Student: What is the target, and where does the antibody meet it?

Tutor: It is a HicA family toxin from a type II toxin-antitoxin system. The site is mainly a long loop and one face of a neighboring helix. All structures and binding outcomes discussed here come from computation, not measurement.

Student: The target sequence is: MPKWKPCKRRVFIKKLVQLDFNVPEPGGRHFYMRHGTKVLTIPTNDEYSVPLLKMMIKELEKLIGRTITLEEWDKL

The starting antibody Fv is: VH: EVQLVESGGALVQPGRSLRLSCAASGFTFSSRVMHWVRQAPGKGLEWVSGISSDGSKTGYADSVKGRFTISRDNAKNSLYLQVNSLRAEDTALYYCVKDLAFYGFGPNFTAYLDYWGQGTLVTVSS VL: DIVMTQFPLSLPVTPGEPASISCRSSQSLQDRNGNLYLDWYLQKPGQSPQLLIYLGSIRASGVPDRFSGSGSGTDFTLKISRVEAEDVGVYYCMQNLQLSTFGQGTRLEIK

Predicted complex (target, then binder):
Amino acid sequence: MPKWKPCKRRVFIKKLVQLDFNVPEPGGRHFYMRHGTKVLTIPTNDEYSVPLLKMMIKELEKLIGRTITLEEWDKL
Amino acid sequence: EVQLVESGGALVQPGRSLRLSCAASGFTFSSRVMHWVRQAPGKGLEWVSGISSDGSKTGYADSVKGRFTISRDNAKNSLYLQVNSLRAEDTALYYCVKDLAFYGFGPNFTAYLDYWGQGTLVTVSS
Amino acid sequence: DIVMTQFPLSLPVTPGEPASISCRSSQSLQDRNGNLYLDWYLQKPGQSPQLLIYLGSIRASGVPDRFSGSGSGTDFTLKISRVEAEDVGVYYCMQNLQLSTFGQGTRLEIK
């Protein structure tokens, strides 16, 4: 049975690019990734614990207006 | 399914102008940052120019600034490069390139060159 | 003006063995958030270039996991864990911090 597991920052970024977020750009005051006119703030941790990842997934879902299942996330 | 088809390359004399075109399909063209990259025969790659998804922001390599103008027509799914005052060193295969980025990009014109067309050849010779 | 230097310029390899290509920038490509603004491209013979690696280490879609990128500051490496015949071509690094400039390329070929 798949479970939520810790996620490397680089893997998280790659999955967001697959969800039509822009690749991060240099020169920003804060670390963001953009989706249209909205932004998601990206923590600078090298790896995201399961609790942090779940909080970030919740913010991501609010931003894109839909749920992301564990199966979808794992396949990204 | 992404397709980028360049055209407009020709053999021309120095000082002449050309208009390069790129027909795009298989993706939402109006939402993507686009670029031109060139490759002189037998040489390496050189980024030439980029344009934001709505066309409001453009960037150019120093070697072409003031001579080349990038533009797009989102209703026609087309990218353009007006190449003026051509010089021998502009001889190259010119690629139309789709970026990974959807919405505008930062002040430094970061390019993530996702998908490349086949190129159109510009030869500048006296 | 960020200068990108690659070496070696030519890399003959035996199929099944590892390969390593180095890229050096004239200034750091790392921002304050730890992102590395260095990409890798492959141009196979007679083909258009294709994106392999972006942000120093993220494989583009469809790129096999035998390709990996690493580095920090000004020094970057592309590794191929086991070279296959289809990996033949010219590899370019490109900096993405200040406009975009390519290295001169590394030709990988089967010996």

How do they fit together?

Tutor: Numbering is sequential along each chain, with H: for heavy, L: for light and no prefix for the target. CDR-H3 follows the target loop from Asp20 to Glu25, and CDR-L1 covers it from Glu25 to Phe31 while also reaching Arg9. CDR-L2 spans Val23, Pro24 and the helix.

Student: What happens with H:G106V and L:Y37K together?

Tutor: The variant is disfavored by the calculation. At the start, the H:Gly106 backbone hydrogen-bonds to Glu25, while L:Tyr37 bonds to the Glu25 backbone and rests against Glu25 and Pro26. The variant has no reliable pose. Lysine may be a poor substitute for a ring lying against proline, but neither replacement can be blamed alone. The starting design remains the baseline.

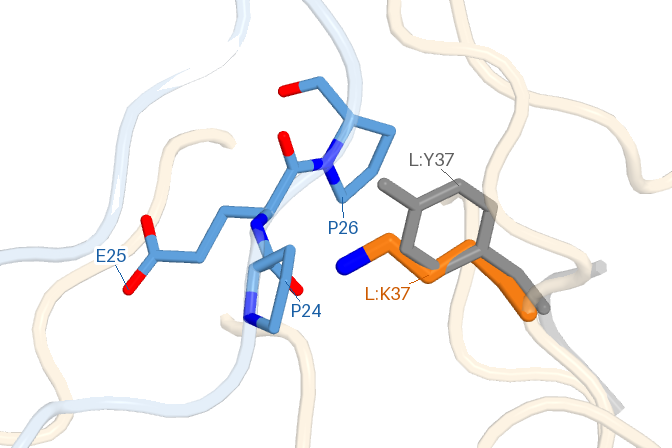
L:Y37K overlaid on the earlier pose, with the old side chain gray, the new one orange, and target Pro24, Glu25 and Pro26 blue. Dashes in these pictures mark polar contacts in a single prediction; the text follows the consensus of the predictions, so the two can differ.

Student: And H:G106T by itself?

Tutor: The predicted effect is neutral, so the baseline stays. The backbone bond to Glu25 disappears and threonine finds no consistent partner, which suggests that this bond is dispensable.

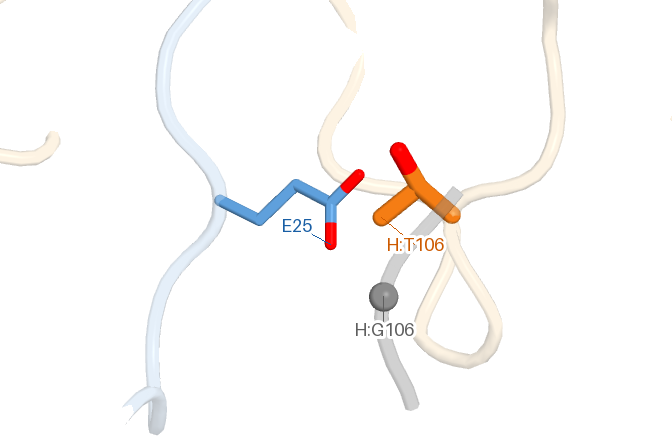
H:G106T beside target Glu25.

Student: What does L:N33Y do in CDR-L1?

Tutor: The modelled interface improves. Asparagine touches only Phe31, whereas tyrosine lies against His30, Phe31 and Thr44 and hydrogen-bonds to the Arg29 backbone. Neighboring L:Arg32 also gains a bond to that backbone. A ring with a hydroxyl plausibly suits this mix of aromatic and polar groups. The replacement joins the baseline.

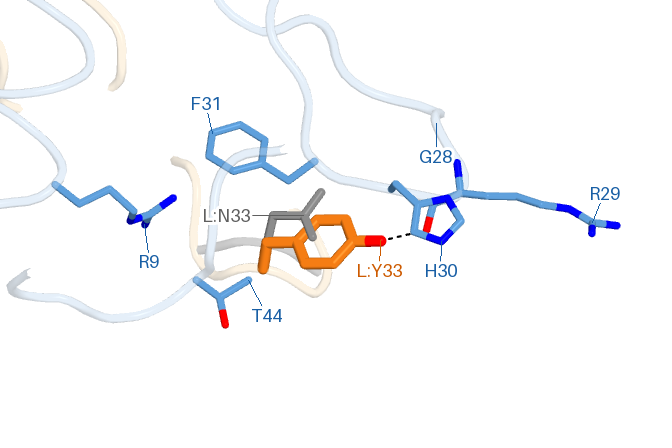
L:N33Y with target Arg29, His30, Phe31 and Thr44.

Student: How about H:Y112F with L:Y37D?

Tutor: That is a far poorer predicted binder, and it is dropped. In the baseline, H:Tyr112 sits against Val23 and hydrogen-bonds to the Pro24 backbone, while L:Tyr37 covers Glu25 and Pro26. No dependable pose emerges afterward. Phenylalanine lacks the hydroxyl, and aspartate trades a ring for a negative charge near Glu25. Either or both could be responsible.

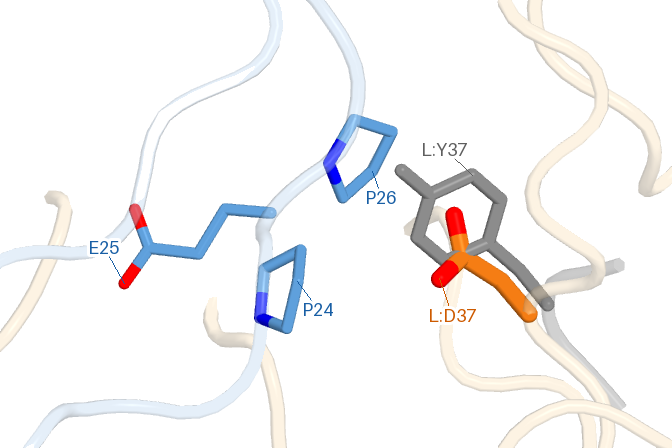
L:Y37D overlaid on the earlier pose, with target Pro24, Glu25 and Pro26.

Student: What comes of H:A101N in CDR-H3?

Tutor: It is strongly favored by the calculation and is carried forward. Alanine only grazes Asn22. Asparagine settles against it and hydrogen-bonds to the Val23 backbone, so the longer, polar side chain seems to reach partners that a methyl group cannot. The H:Gly106 bond to Glu25 is lost, again suggesting that it matters little.

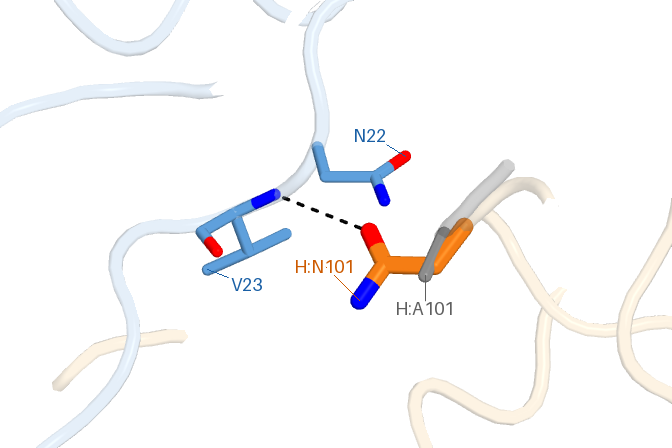
H:A101N with target Asn22 and Val23.

Student: What about L:Y33G?

Tutor: The modelled interface deteriorates, so tyrosine stays. In this baseline L:Tyr33 has its earlier contacts plus a bond from its own backbone to Arg9. Glycine keeps only a faint touch on Phe31 and Thr44. L:Leu97 also loses Pro26, and L:Arg32 comes near the similarly charged Arg29. Glycine's flexibility may unsettle the loop, beyond simply removing surface.

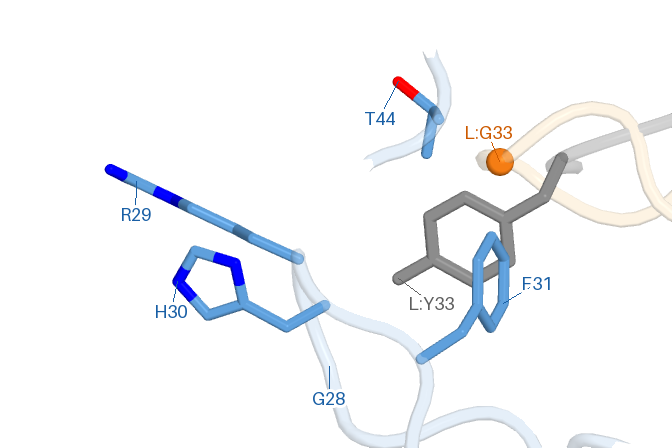
L:Y33G with target Arg29, His30, Phe31 and Thr44.

Student: And H:N108E combined with L:Y33R?

Tutor: This variant is less likely to bind, by the model, and neither replacement is kept. H:Asn108 touches Pro26 and hydrogen-bonds to its backbone. Glutamate keeps the touch but loses the bond, perhaps because its side chain cannot donate one. L:Arg33 retains Phe31 and bonds to the His30 backbone, but gives up tyrosine's links to Arg9, Arg29 and Thr44. L:Asn35 regains a bond to Arg9, which does not offset the losses. The cost cannot be divided between the two replacements.

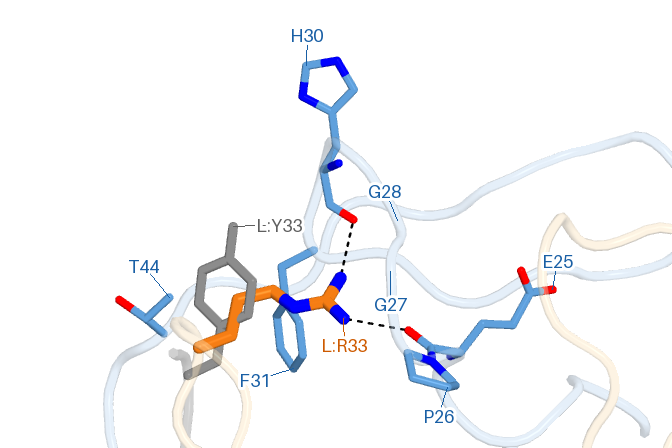
L:Y33R with target Glu25 through Gly28, His30, Phe31 and Thr44.

Student: What does L:R32N change?

Tutor: The prediction is essentially level, and the baseline keeps arginine. It only brushes Gly28 and Arg29, and asparagine makes no lasting contact, so little appears to rest on this side chain.

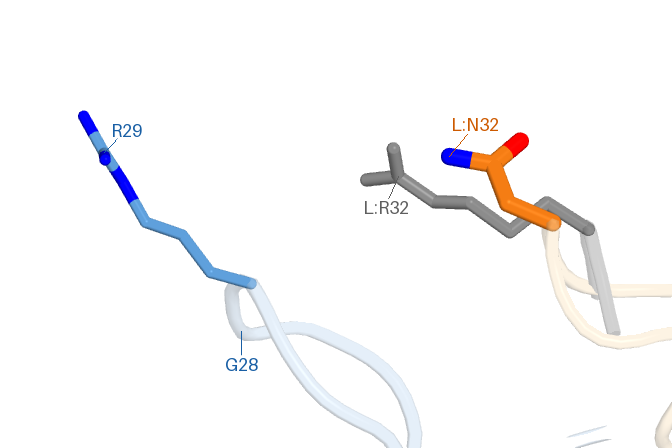
L:R32N near target Gly28 and Arg29.

Student: How does L:Y33S fare?

Tutor: It is a better predicted binder and becomes the baseline. Serine keeps the backbone bond to Arg9 and the contact with Phe31, but lets go of Arg29, His30 and Thr44. Elsewhere, L:Leu55 gains contact with Ile13. The local contacts do not explain the improvement, though they show that the ring is not required. Unlike the glycine and arginine variants, this one preserves the position's Arg9 bond, so the seating of the loop may count for more than bulk.

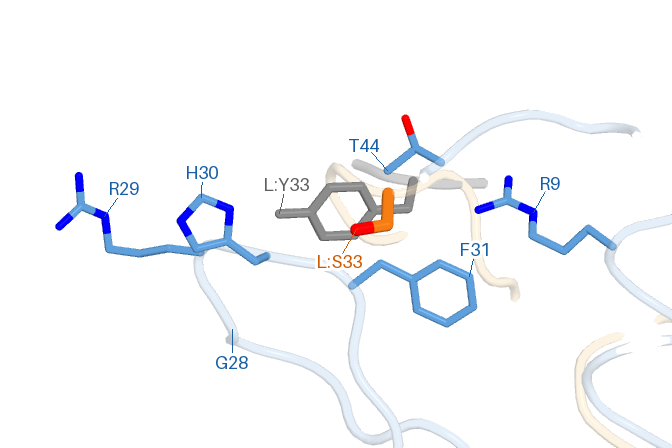
L:Y33S with target Arg9, Arg29, His30, Phe31 and Thr44.

Student: What about the framework replacement L:Y54R?

Tutor: The predicted effect is strongly negative, and tyrosine is retained. L:Tyr54 rests on Val23, and with arginine the model cannot place the antibody confidently. A flexible, charged side chain is probably a poor cover for that nonpolar spot.

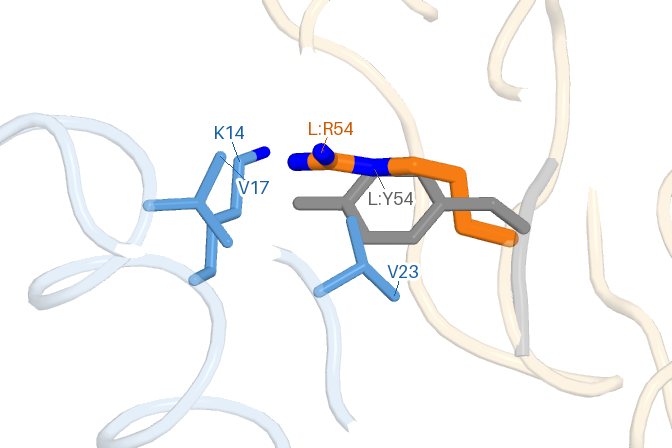
L:Y54R overlaid on the earlier pose, with target Lys14, Val17 and Val23.

Student: And H:Y112D alone?

Tutor: It is heavily disfavored by the calculation, leaving the baseline as it is. Here H:Tyr112 contacts only Val23, and the aspartate variant has no trustworthy pose. This time the position is isolated. A short acid presumably cannot replace the ring against valine, and the ring may also support CDR-H3 itself.

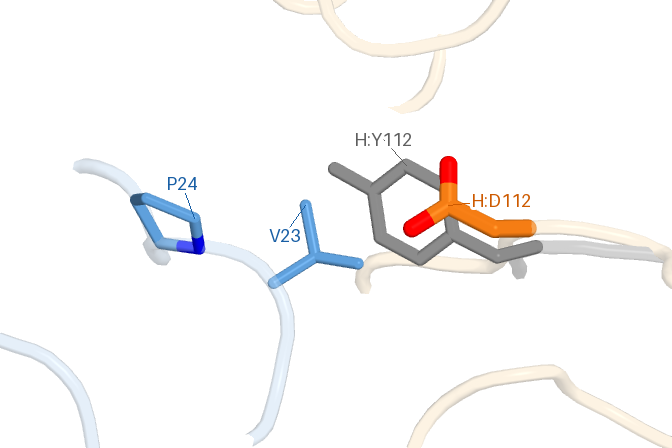
H:Y112D overlaid on the earlier pose, with target Val23 and Pro24.

Student: What happens with L:L55P in CDR-L2?

Tutor: The modelled interface deteriorates sharply, so leucine stays. L:Leu55 bridges Ile13 on the helix and Val23 and Pro24 on the loop. With proline, no bound arrangement is predicted with confidence. Proline has less reach and restricts the backbone, so it could both break that hydrophobic bridge and distort the CDR.

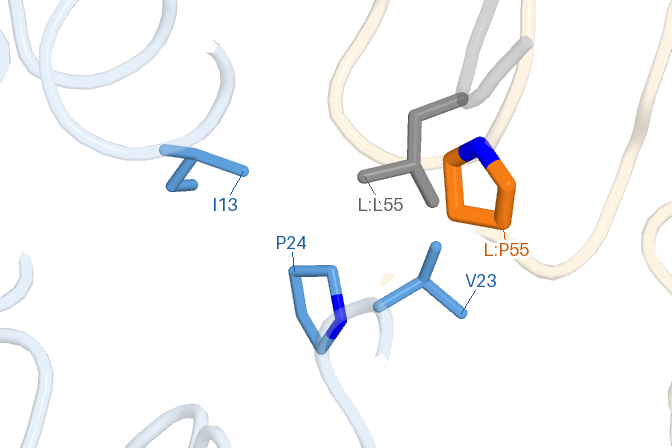
L:L55P with target Ile13, Val23 and Pro24.

Student: How about H:P107H together with L:S33T?

Tutor: The predicted effect is positive, and both enter the baseline. H:Pro107 scarcely reaches Glu25 and Arg34, whereas histidine bonds to Glu25 through its backbone, plausibly using the amide hydrogen that proline lacks. L:Thr33, a methyl group larger than serine, keeps the Arg9 bond and Phe31 and adds His30. L:Arg32 also comes to rest on Arg29. Either replacement might account for the gain.

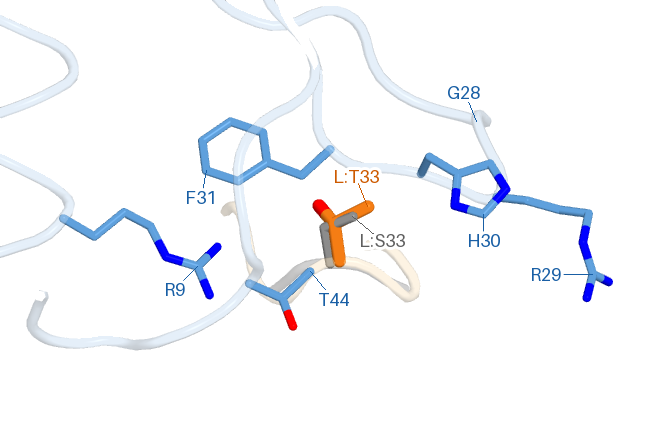
L:S33T with target Arg9, Arg29, His30 and Phe31.

Student: What does L:G34L do next door?

Tutor: The variant is about as likely to bind, by the model, and is not adopted. Glycine and leucine both merely skim Arg9, so the added bulk finds no new partner.

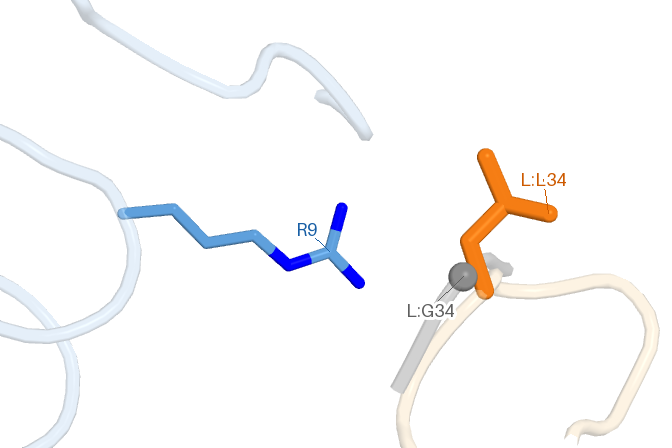
L:G34L beside target Arg9.

Student: And L:I58L?

Tutor: It is a poorer predicted binder, so isoleucine remains. Both isomers lie against Arg10, Ile13 and Lys14, so the contacts leave the difference unexplained. Isoleucine's branching close to the backbone may fit this helix face better.

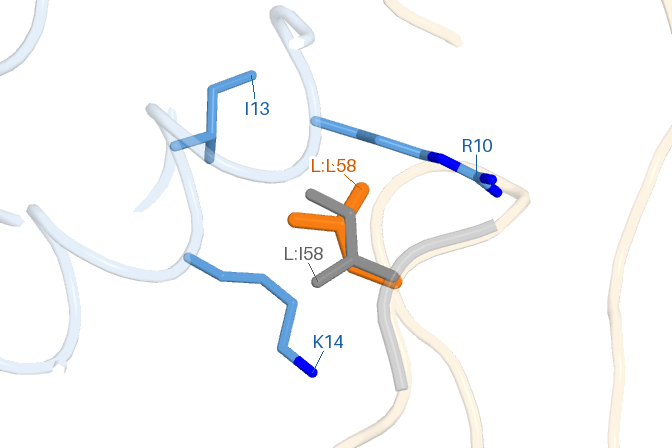
L:I58L with target Arg10, Ile13 and Lys14.

Student: Which design comes out best overall?

Tutor: The one carrying H:A101N, H:P107H and L:N33T. It is a far better predicted binder than the start, and its interface is modelled with confidence.

Its sequence is: VH: EVQLVESGGALVQPGRSLRLSCAASGFTFSSRVMHWVRQAPGKGLEWVSGISSDGSKTGYADSVKGRFTISRDNAKNSLYLQVNSLRAEDTALYYCVKDLNFYGFGHNFTAYLDYWGQGTLVTVSS VL: DIVMTQFPLSLPVTPGEPASISCRSSQSLQDRTGNLYLDWYLQKPGQSPQLLIYLGSIRASGVPDRFSGSGSGTDFTLKISRVEAEDVGVYYCMQNLQLSTFGQGTRLEIK

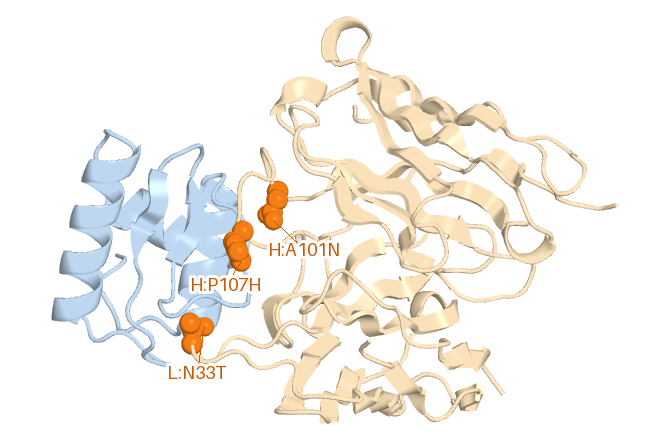
The whole final complex, with the target pale blue, the antibody pale orange and the side chains that differ from the start as orange spheres.

Student: So what does this target want from a binder?

Tutor: The predictions favor a nonpolar cover over Val23, made of the aromatic rings of L:Tyr54 and H:Tyr112 and the aliphatic L:Leu55, continuing onto the helix through L:Ile58. Along the target loop they favor neutral hydrogen-bonding groups that reach its backbone, most clearly H:Asn101. H:Asn108 and L:Tyr37 fit that pattern, and H:His107 adds a backbone bond to Glu25, though the evidence for these three comes only from paired replacements. At L:33 they favor a small hydroxyl-bearing residue that touches Phe31 while its backbone bonds to Arg9.

They disfavor charges in place of the rings on Val23, proline at L:55, glycine at L:33 and even leucine at L:58. Charges at L:37, L:33 and H:108 are suspect too, with less certainty. The single replacements at H:106, L:32 and L:34 make little predicted difference.